The starting design is an 84-residue minibinder of four helices, set against a phage tail tube assembly chaperone from Limosilactobacillus.

Target sequence, possibly one domain of the protein: MKIDTTPLGIGKQSIEVNGSWGEIDQADELMISLYSIDAAGDNIVAGLKAERTLMKQAMEFFKNIFHLDKKQADQIYNKVDGQVMNLYITYVCGLIKGASEQSFAKFKESLKGENETDPKGELEKANE

Starting binder: SKEEYVRALGRKFIKKTMESKSPAFAQVQRIGITLVNLGAEELLDRAERRLKFIKEFTGDETVDEFLDMVRELKEFLEKEDKLN

The predicted pose of the binder on its target:
Amino acid sequence: MKIDTTPLGIGKQSIEVNGSWGEIDQADELMISLYSIDAAGDNIVAGLKAERTLMKQAMEFFKNIFHLDKKQADQIYNKVDGQVMNLYITYVCGLIKGASEQSFAKFKESLKGENETDPKGELEKANE
Amino acid sequence: SKEEYVRALGRKFIKKTMESKSPAFAQVQRIGITLVNLGAEELLDRAERRLKFIKEFTGDETVDEFLDMVRELKEFLEKEDKLN
Repeated sequence: MKIDTTPLGIGKQSIEVNGSWGEIDQADELMISLYSIDAAGDNIVAGLKAERTLMKQAMEFFKNIFHLDKKQADQIYNKVDGQVMNLYITYVCGLIKGASEQSFAKFKESLKGENETDPKGELEKANE
Repeated sequence: SKEEYVRALGRKFIKKTMESKSPAFAQVQRIGITLVNLGAEELLDRAERRLKFIKEFTGDETVDEFLDMVRELKEFLEKEDKLN
């Protein structure tokens, strides 16, 4: 499958990835790490440790699936914005787990939702 | 369903964090991603606790907007349970 790599700033528009069982396993591990940050609750140290774990695992994952050299890995680690990286991790893991191929830009548009549910609007309907 | 409302809240978080820049928004965005992907009502309590921490840690008042959205959905879902 082709994965859009333009958000990483590594000089390539896309990279072909196999989607092996091992890559799926790493994608699951990375998404578990992302979900686990919230489990830290108000524990400052646990939260910081969980964030560092996510960043390290994401870098190892991208190095493995994209076959990054050191310069490319340093570019990602030092230059890519954290908000972009959050969405990009979700984008890549989704593709590896069988989501339809799409650009990162199109993926971000899909996250805005086709059917917006407004809790305020839903409450007004219920009160009629 | 309740799951659809939780996922919709997560999309709203992602959308709002993409509209402006804030020191807190990387962390708030991850909460949004979790809500979208897992869609579980129990995540609302976790999200609220995490947002309170993020606000305290960063001092960013814009986090209150996200706290209000979580609280509104929790109240809405509680009312839905009582009506059924």

Binder helix 2 forms the middle of the interface. Its Arg30 makes a salt bridge with target Glu51 and, along with Ala26 and Gln29, hydrogen-bonds to target Asn86. Binder Ile33 rests on target Leu34 and Leu87, while binder Thr34, Asn37 and Leu38 gather around target Tyr35. On one flank, Ile14 and Met18 of binder helix 1 meet target leucines. On the other, Arg50 of binder helix 3 hydrogen-bonds to the backbone of Gly41 in a target loop.

Both the structures and the effects of each sequence change are computed, not measured. Each candidate is made from the best binder so far, the incumbent, and compared with it.

## Candidate 1: L38G and F76K

In complex with the target, the L38G/F76K variant has reduced predicted affinity. Binder Leu38 normally lies against target Tyr35, and binder Phe76, in helix 4, against target Glu122. Two hydrophobic side chains are lost together, and the variant cannot be placed reliably, so the cause is unresolved. The starting design remains the incumbent.

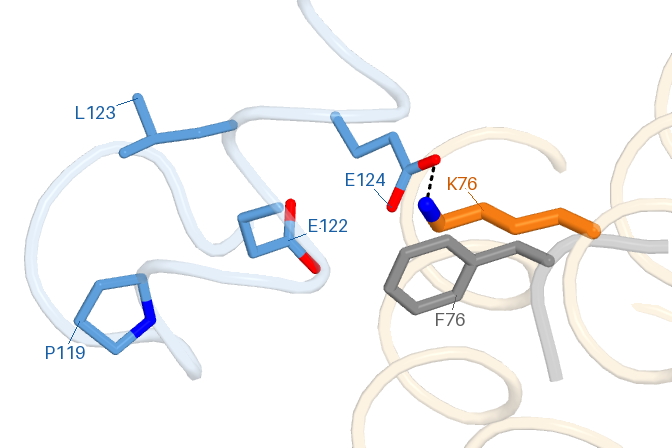
F76K near target Glu122 and Leu123, with the old side chain gray, the new one orange and target residues blue. The close-ups each come from a single predicted structure, whose polar contacts are dashed; a bond that most other predictions lack is treated as absent in the text.

## Candidate 2: N37H and F53V

Within the binder, N37H and F53V greatly increase predicted affinity. His37 keeps the asparagine's hydrogen bond and packing with target Tyr35, now offering a ring to that aromatic neighbor. In helix 3, the smaller Val53 retains target Asp42 but leaves Ile44. Binder Arg30 and Arg50 gain packing against target Leu34 and Asp38, respectively, while binder Gln29 and Ile33 leave target Leu87. The helices may seat better, though neither substitution can be credited alone. Both are carried forward.

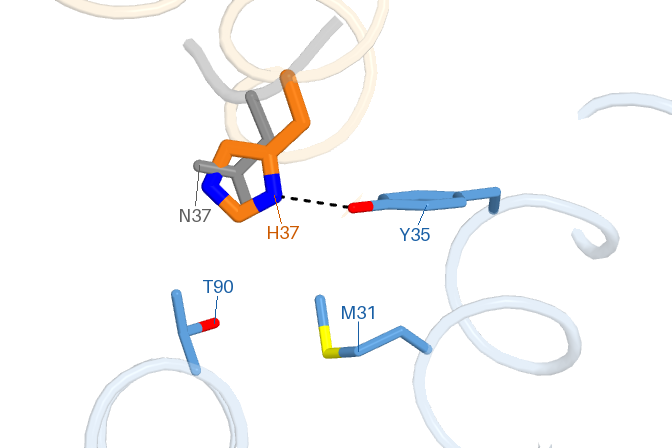
N37H with target Met31, Tyr35 and Thr90.

## Candidate 3: R11Y and L73E

With R11Y and L73E, the binder is expected to bind about as before. Tyr11 in helix 1 keeps the arginine's contact with target Glu114 and adds Asn115. Glu73 in helix 4 trades a glancing contact with target Pro119 for a salt bridge to target Lys120. Binder Ser20 and Ser22, however, lose backbone hydrogen bonds to target Gln83, perhaps offsetting these gains. The incumbent stays.

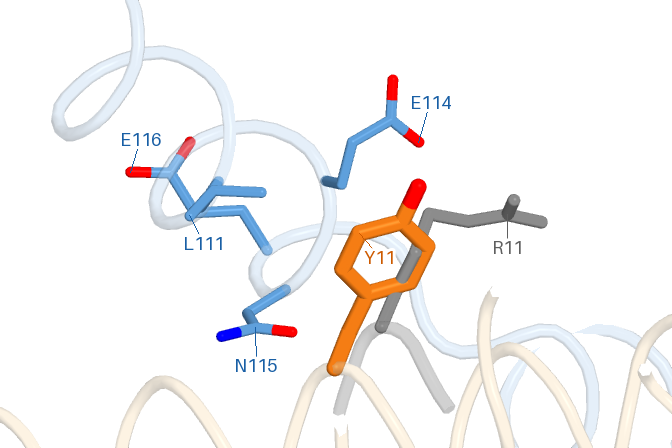
R11Y beside target Glu114 and Asn115.

## Candidate 4: M18Y

For M18Y, the prediction is much worse binding. Binder Met18 fits among target Leu87, Lys108, Leu111 and Lys112, whereas tyrosine keeps only Leu87 and Lys112. A flexible methionine probably follows this uneven surface better than a rigid ring can. Met18 is retained.

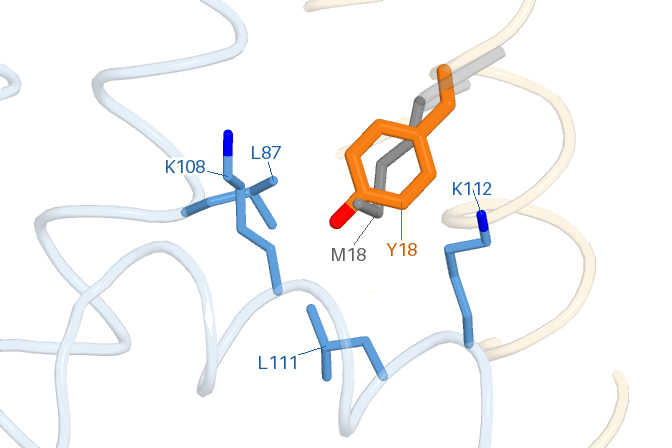
M18Y among target Leu87, Lys108, Leu111 and Lys112.

## Candidate 5: L38T and R49Q

When L38T and R49Q enter the binder, computed affinity falls sharply. Both positions keep their target partners, Tyr35 for residue 38 and Gly41 for residue 49 in helix 3. The shorter, more polar threonine may cover the tyrosine less well, and backbone hydrogen bonds to target Gln83 disappear, but the contacts do not clearly explain so large a fall. Neither substitution is kept.

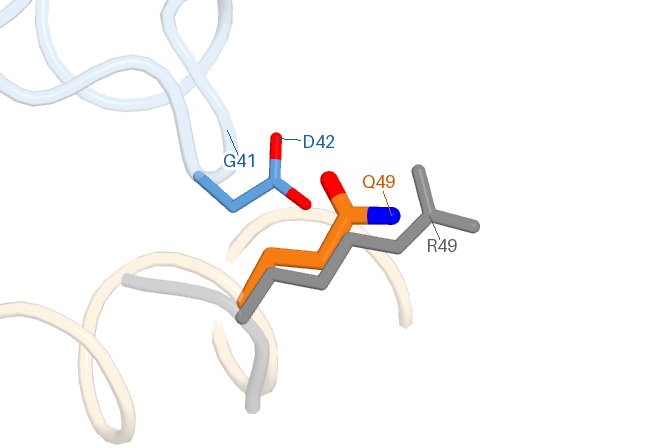
R49Q beside target Gly41 and Asp42.

## Candidate 6: L43Q

L43Q is predicted to be an affinity-enhancing substitution. Leu43, in binder helix 3, has no consistent target contact, and glutamine only grazes target Asp38. A polar amide may suit the edge of this acidic patch better than leucine, although the contacts offer little explanation. This candidate becomes the incumbent.

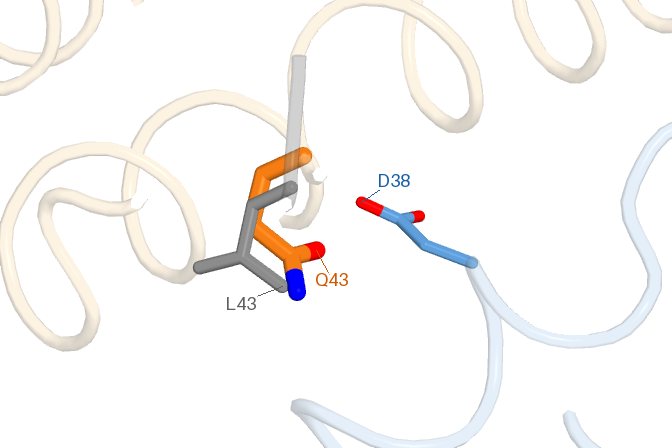
L43Q near target Asp38.

## Candidate 7: Q29N and R50Y

Together, Q29N and R50Y greatly decrease the binder's modelled affinity. In the incumbent, Gln29 lies against target Gln83 and hydrogen-bonds to target Asn86, while Arg50 reaches past target Asp38 to the Gly41 backbone. Shortening one side chain and making the other aromatic could disturb both sites, but no dependable bound arrangement emerges. The pair is set aside.

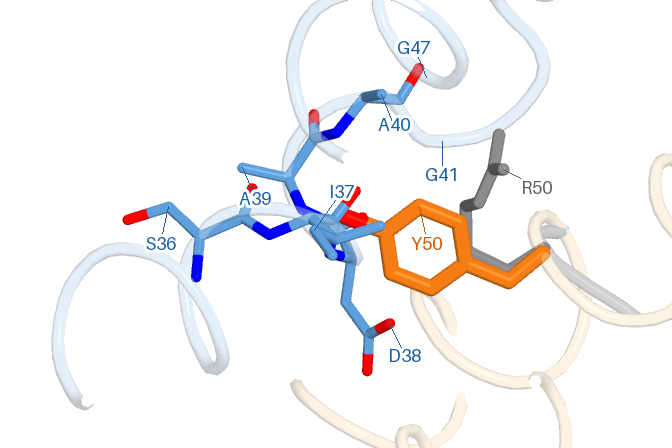
R50Y, with the variant laid onto the earlier design's pose, near target Asp38 and Gly41.

## Candidate 8: R50Y

Carrying R50Y alone, the binder is predicted to bind far less readily. Tyrosine contacts target Ile37 and Asp38 and hydrogen-bonds to target Glu51, but gives up the arginine's hold on target Gly41. The new bond apparently cannot replace that link to the loop. This substitution is damaging even without Q29N, and Arg50 stays.

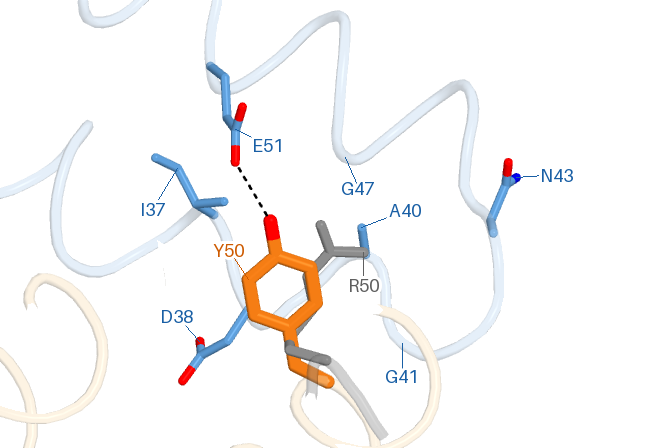
R50Y with target Ile37, Asp38, Gly41 and Glu51.

## Candidate 9: Y5F and L38G

The forecast for Y5F with L38G is much worse binding. Lacking the hydroxyl, residue 5 in helix 1 loses its hydrogen bond to the backbone of target Glu122 and rests on target Leu123 instead. Gly38 has no side chain to cover target Tyr35, and glycine may also loosen helix 2. The two effects are not separated, and neither substitution is kept.

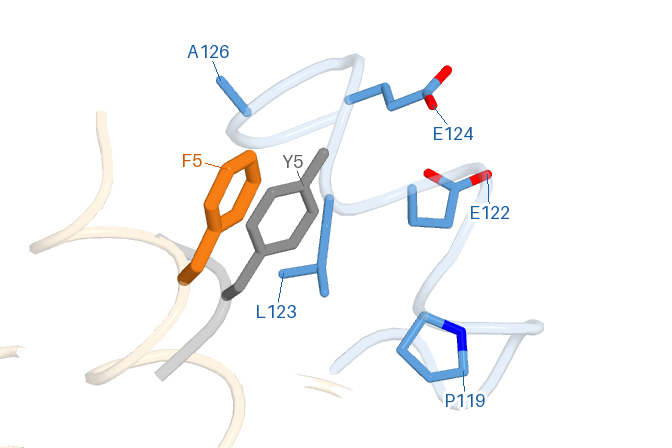
Y5F near target Glu122 and Leu123.

## Candidate 10: Y5H

When Y5H is introduced, predicted affinity holds. Histidine makes no lasting target contact, so the tyrosine's bond to target Glu122 seems dispensable. This points toward L38G as the liability in the previous candidate, without proving it. The incumbent is unchanged.

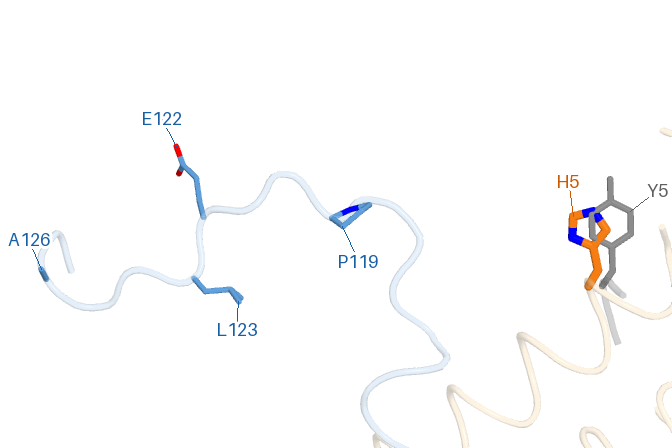
Y5H near target Pro119, Glu122 and Leu123.

## Candidate 11: K12H and S20Q

The K12H/S20Q variant is computed to be roughly affinity-neutral. Lys12 in binder helix 1 only brushes target Glu116, so histidine forfeits little. Binder loop residue 20 bonds to target Gln83 through backbone, an interaction that survives the change to glutamine. Neither substitution is adopted.

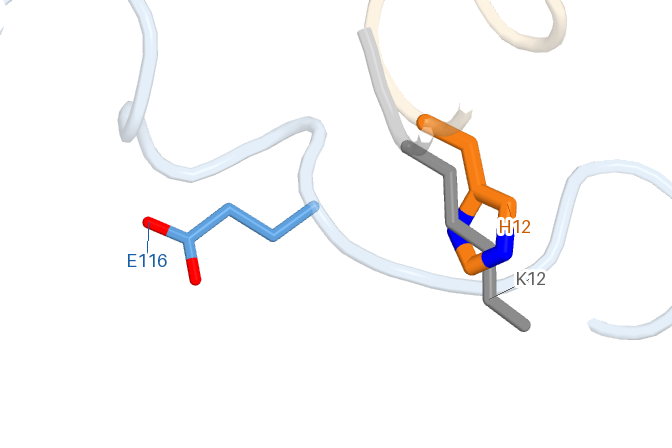
K12H near target Glu116.

## Candidate 12: A8G and K15M

Within binder helix 1, A8G and K15M leave expected affinity essentially unaltered. Gly8 loses the alanine's contact with target Thr117. Met15 settles against target Lys112 and Asn115, where lysine made only marginal contacts, but binder Ile14 leaves target Leu111. Gains and losses may cancel, and the incumbent stands.

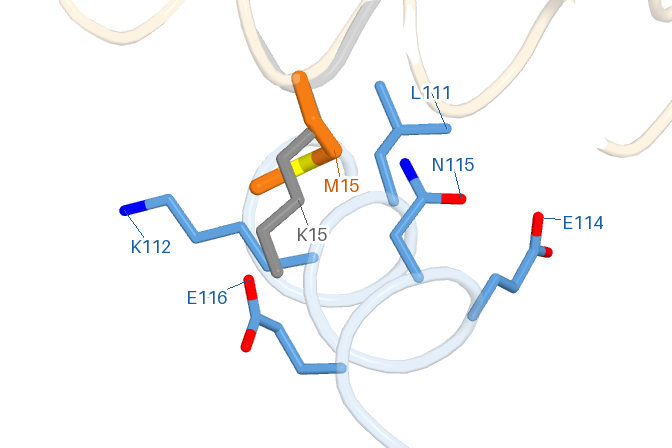
K15M with target Lys112, Asn115 and Glu116.

## Candidate 13: I14M and A26S

Bearing I14M and A26S, the binder is expected to bind less readily. Met14 touches target Leu111 as isoleucine does, and Ser26 adds a hydrogen bond to target Asn86 while keeping the backbone one. Binder Ser20 and Ser22, however, lose their bonds to target Gln83, so a local gain may come with a poorer fit nearby. The pair is dropped.

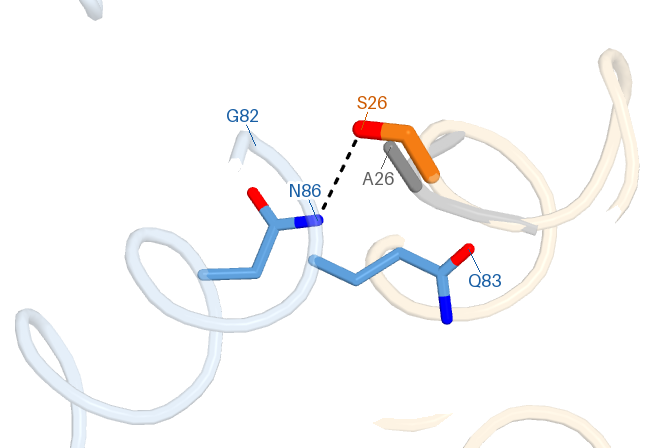
A26S with target Gly82, Gln83 and Asn86.

## Candidate 14: R50I

For R50I, much weaker binding is predicted. The variant has no trustworthy placement on the target. Isoleucine's short, nonpolar side chain can neither hydrogen-bond to target Gly41 nor complement the charge of target Asp38, which plausibly explains the loss. The incumbent keeps its arginine.

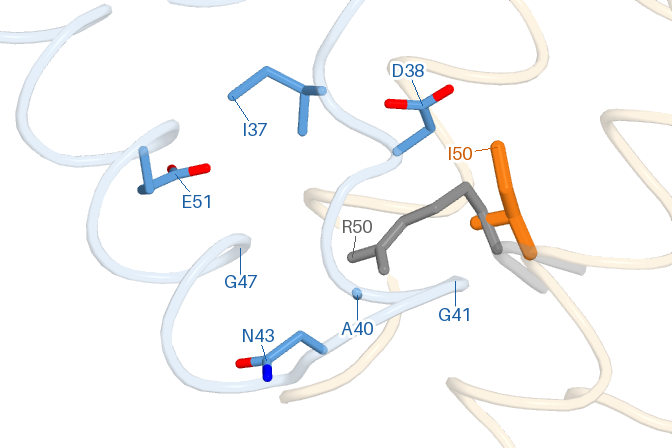
R50I near target Asp38 and Gly41.

## Candidate 15: R30M and F76W

Once R30M and F76W are in place, modelled affinity drops steeply. Methionine cannot reproduce the arginine's salt bridge to target Glu51 or its hydrogen bond to target Asn86, and tryptophan adds bulk where binder Phe76 meets target Leu123. The bound arrangement is uncertain, and either substitution could contribute. Neither is kept.

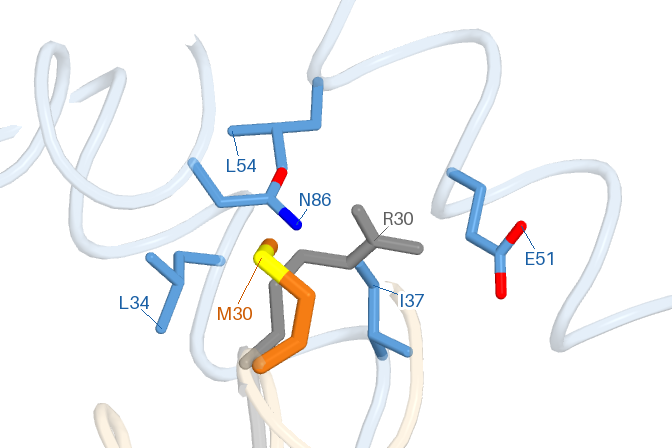
R30M with target Glu51 and Asn86.

## Candidate 16: R50N

R50N is predicted to be strongly affinity-reducing. Asparagine hydrogen-bonds to target Asp38, including its backbone, but no longer touches target Gly41. Polarity alone therefore seems insufficient without arginine's reach or charge. The incumbent stays.

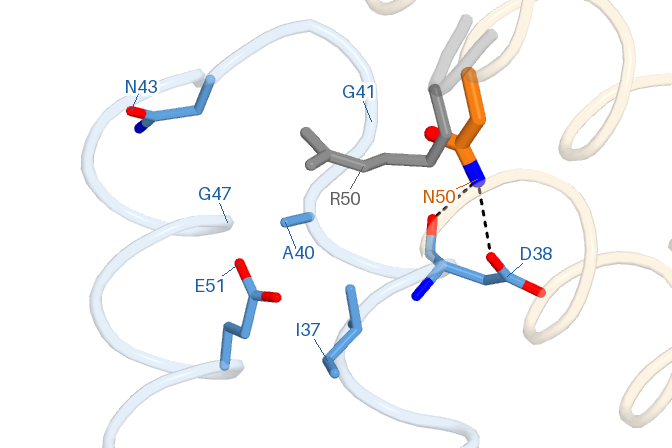
R50N beside target Ile37, Asp38 and Gly41.

## Candidate 17: R30M and R46Y

R30M with R46Y greatly decreases computed affinity. The binder loses the arginine paired with target Glu51 and another, in helix 3, that lies against target Asp38, and its position on the target is unresolved. A second large loss involving R30M suggests that Arg30 matters, although that substitution never appears alone. Both arginines are retained.

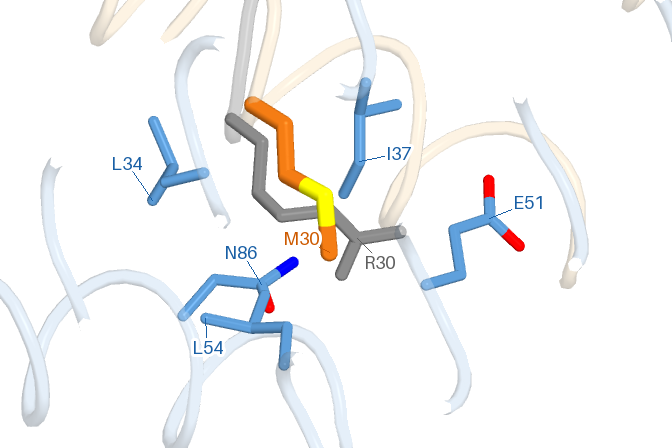
R30M among target Leu34, Glu51 and Asn86.

## Candidate 18: R50S and F76M

With R50S and F76M, the binder is modelled as binding far less readily. Ser50 hydrogen-bonds to target Asp38 but, like asparagine, misses Gly41. Met76 gives up the phenylalanine's packing against target Leu123 and only skims target Asn127. The result agrees with the other replacements of Arg50, though F76M may contribute. Neither is carried forward.

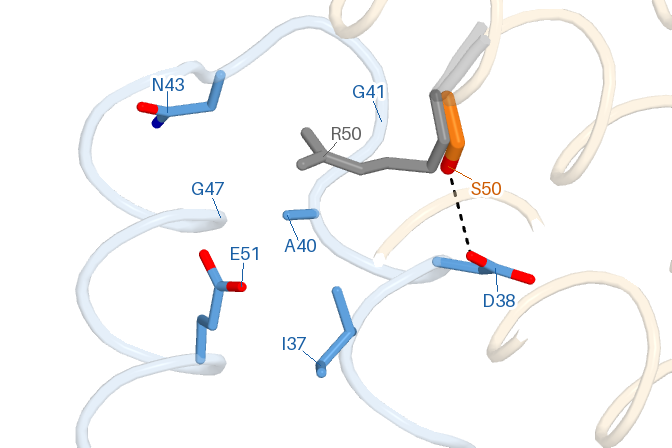
R50S near target Asp38 and Gly41.

## Candidate 19: F25A and F57L

The prediction for F25A with F57L is better binding. In helix 2, Ala25 sits against target Gln83, which phenylalanine scarcely touches. In helix 3, Leu57 meets target Ile44, whereas Phe57 has no stable target partner. Binder Ala26 also gains target Gln83, and binder Ile33 and His37 gain target Thr90. Removing bulky rings may let the helices settle closer, though the credit belongs to the pair. Both are adopted.

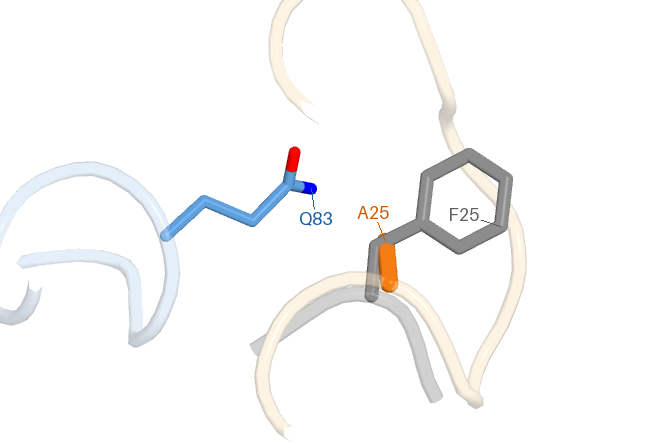
F25A beside target Gln83.

## The resulting design

Candidate 19 is the best overall, with predicted binding far better than that of the starting design. It carries F25A, N37H, L43Q, F53V and F57L.

Final binder: SKEEYVRALGRKFIKKTMESKSPAAAQVQRIGITLVHLGAEEQLDRAERRLKVIKELTGDETVDEFLDMVRELKEFLEKEDKLN

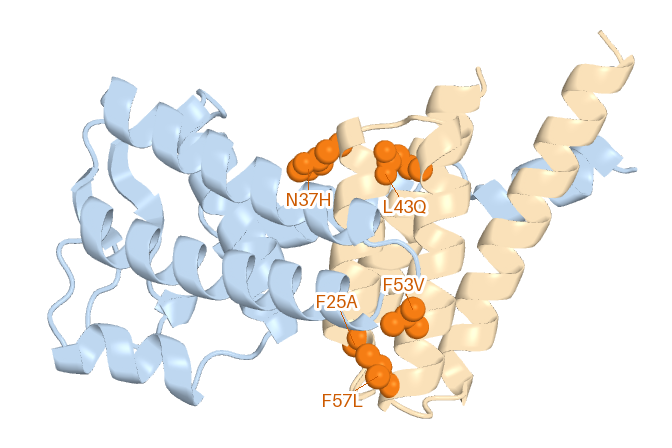
The final complex, with the target pale blue, the binder pale orange and side chains that differ from the start as orange spheres.

## What the target wants

The predictions favor a long, positively charged arginine at binder position 50, spanning target Asp38 to bond with the Gly41 backbone. Aromatic, branched and short polar replacements all fare much worse, even when they make new hydrogen bonds. At binder position 18, flexible methionine is strongly preferred to tyrosine against target Leu87, Lys108 and Lys112.

Evidence for binder helix 2 comes from paired substitutions and is less certain. It favors Arg30 opposite target Glu51, Gln29 at target Asn86, and His37 and a hydrophobic Leu38 around target Tyr35, with glycine and threonine best avoided at position 38. Toward the edges, the favored binder has Ala25, Val53 and Leu57 in place of phenylalanines, along with a polar Gln43.

The predictions tolerate several changes at binder positions 5, 8, 11, 12, 15, 20 and 73, but added contacts there bring no net gain. They favor preserving the central arginines and hydrophobic packing, with modest side chains facing target Gln83, Asp42 and Ile44.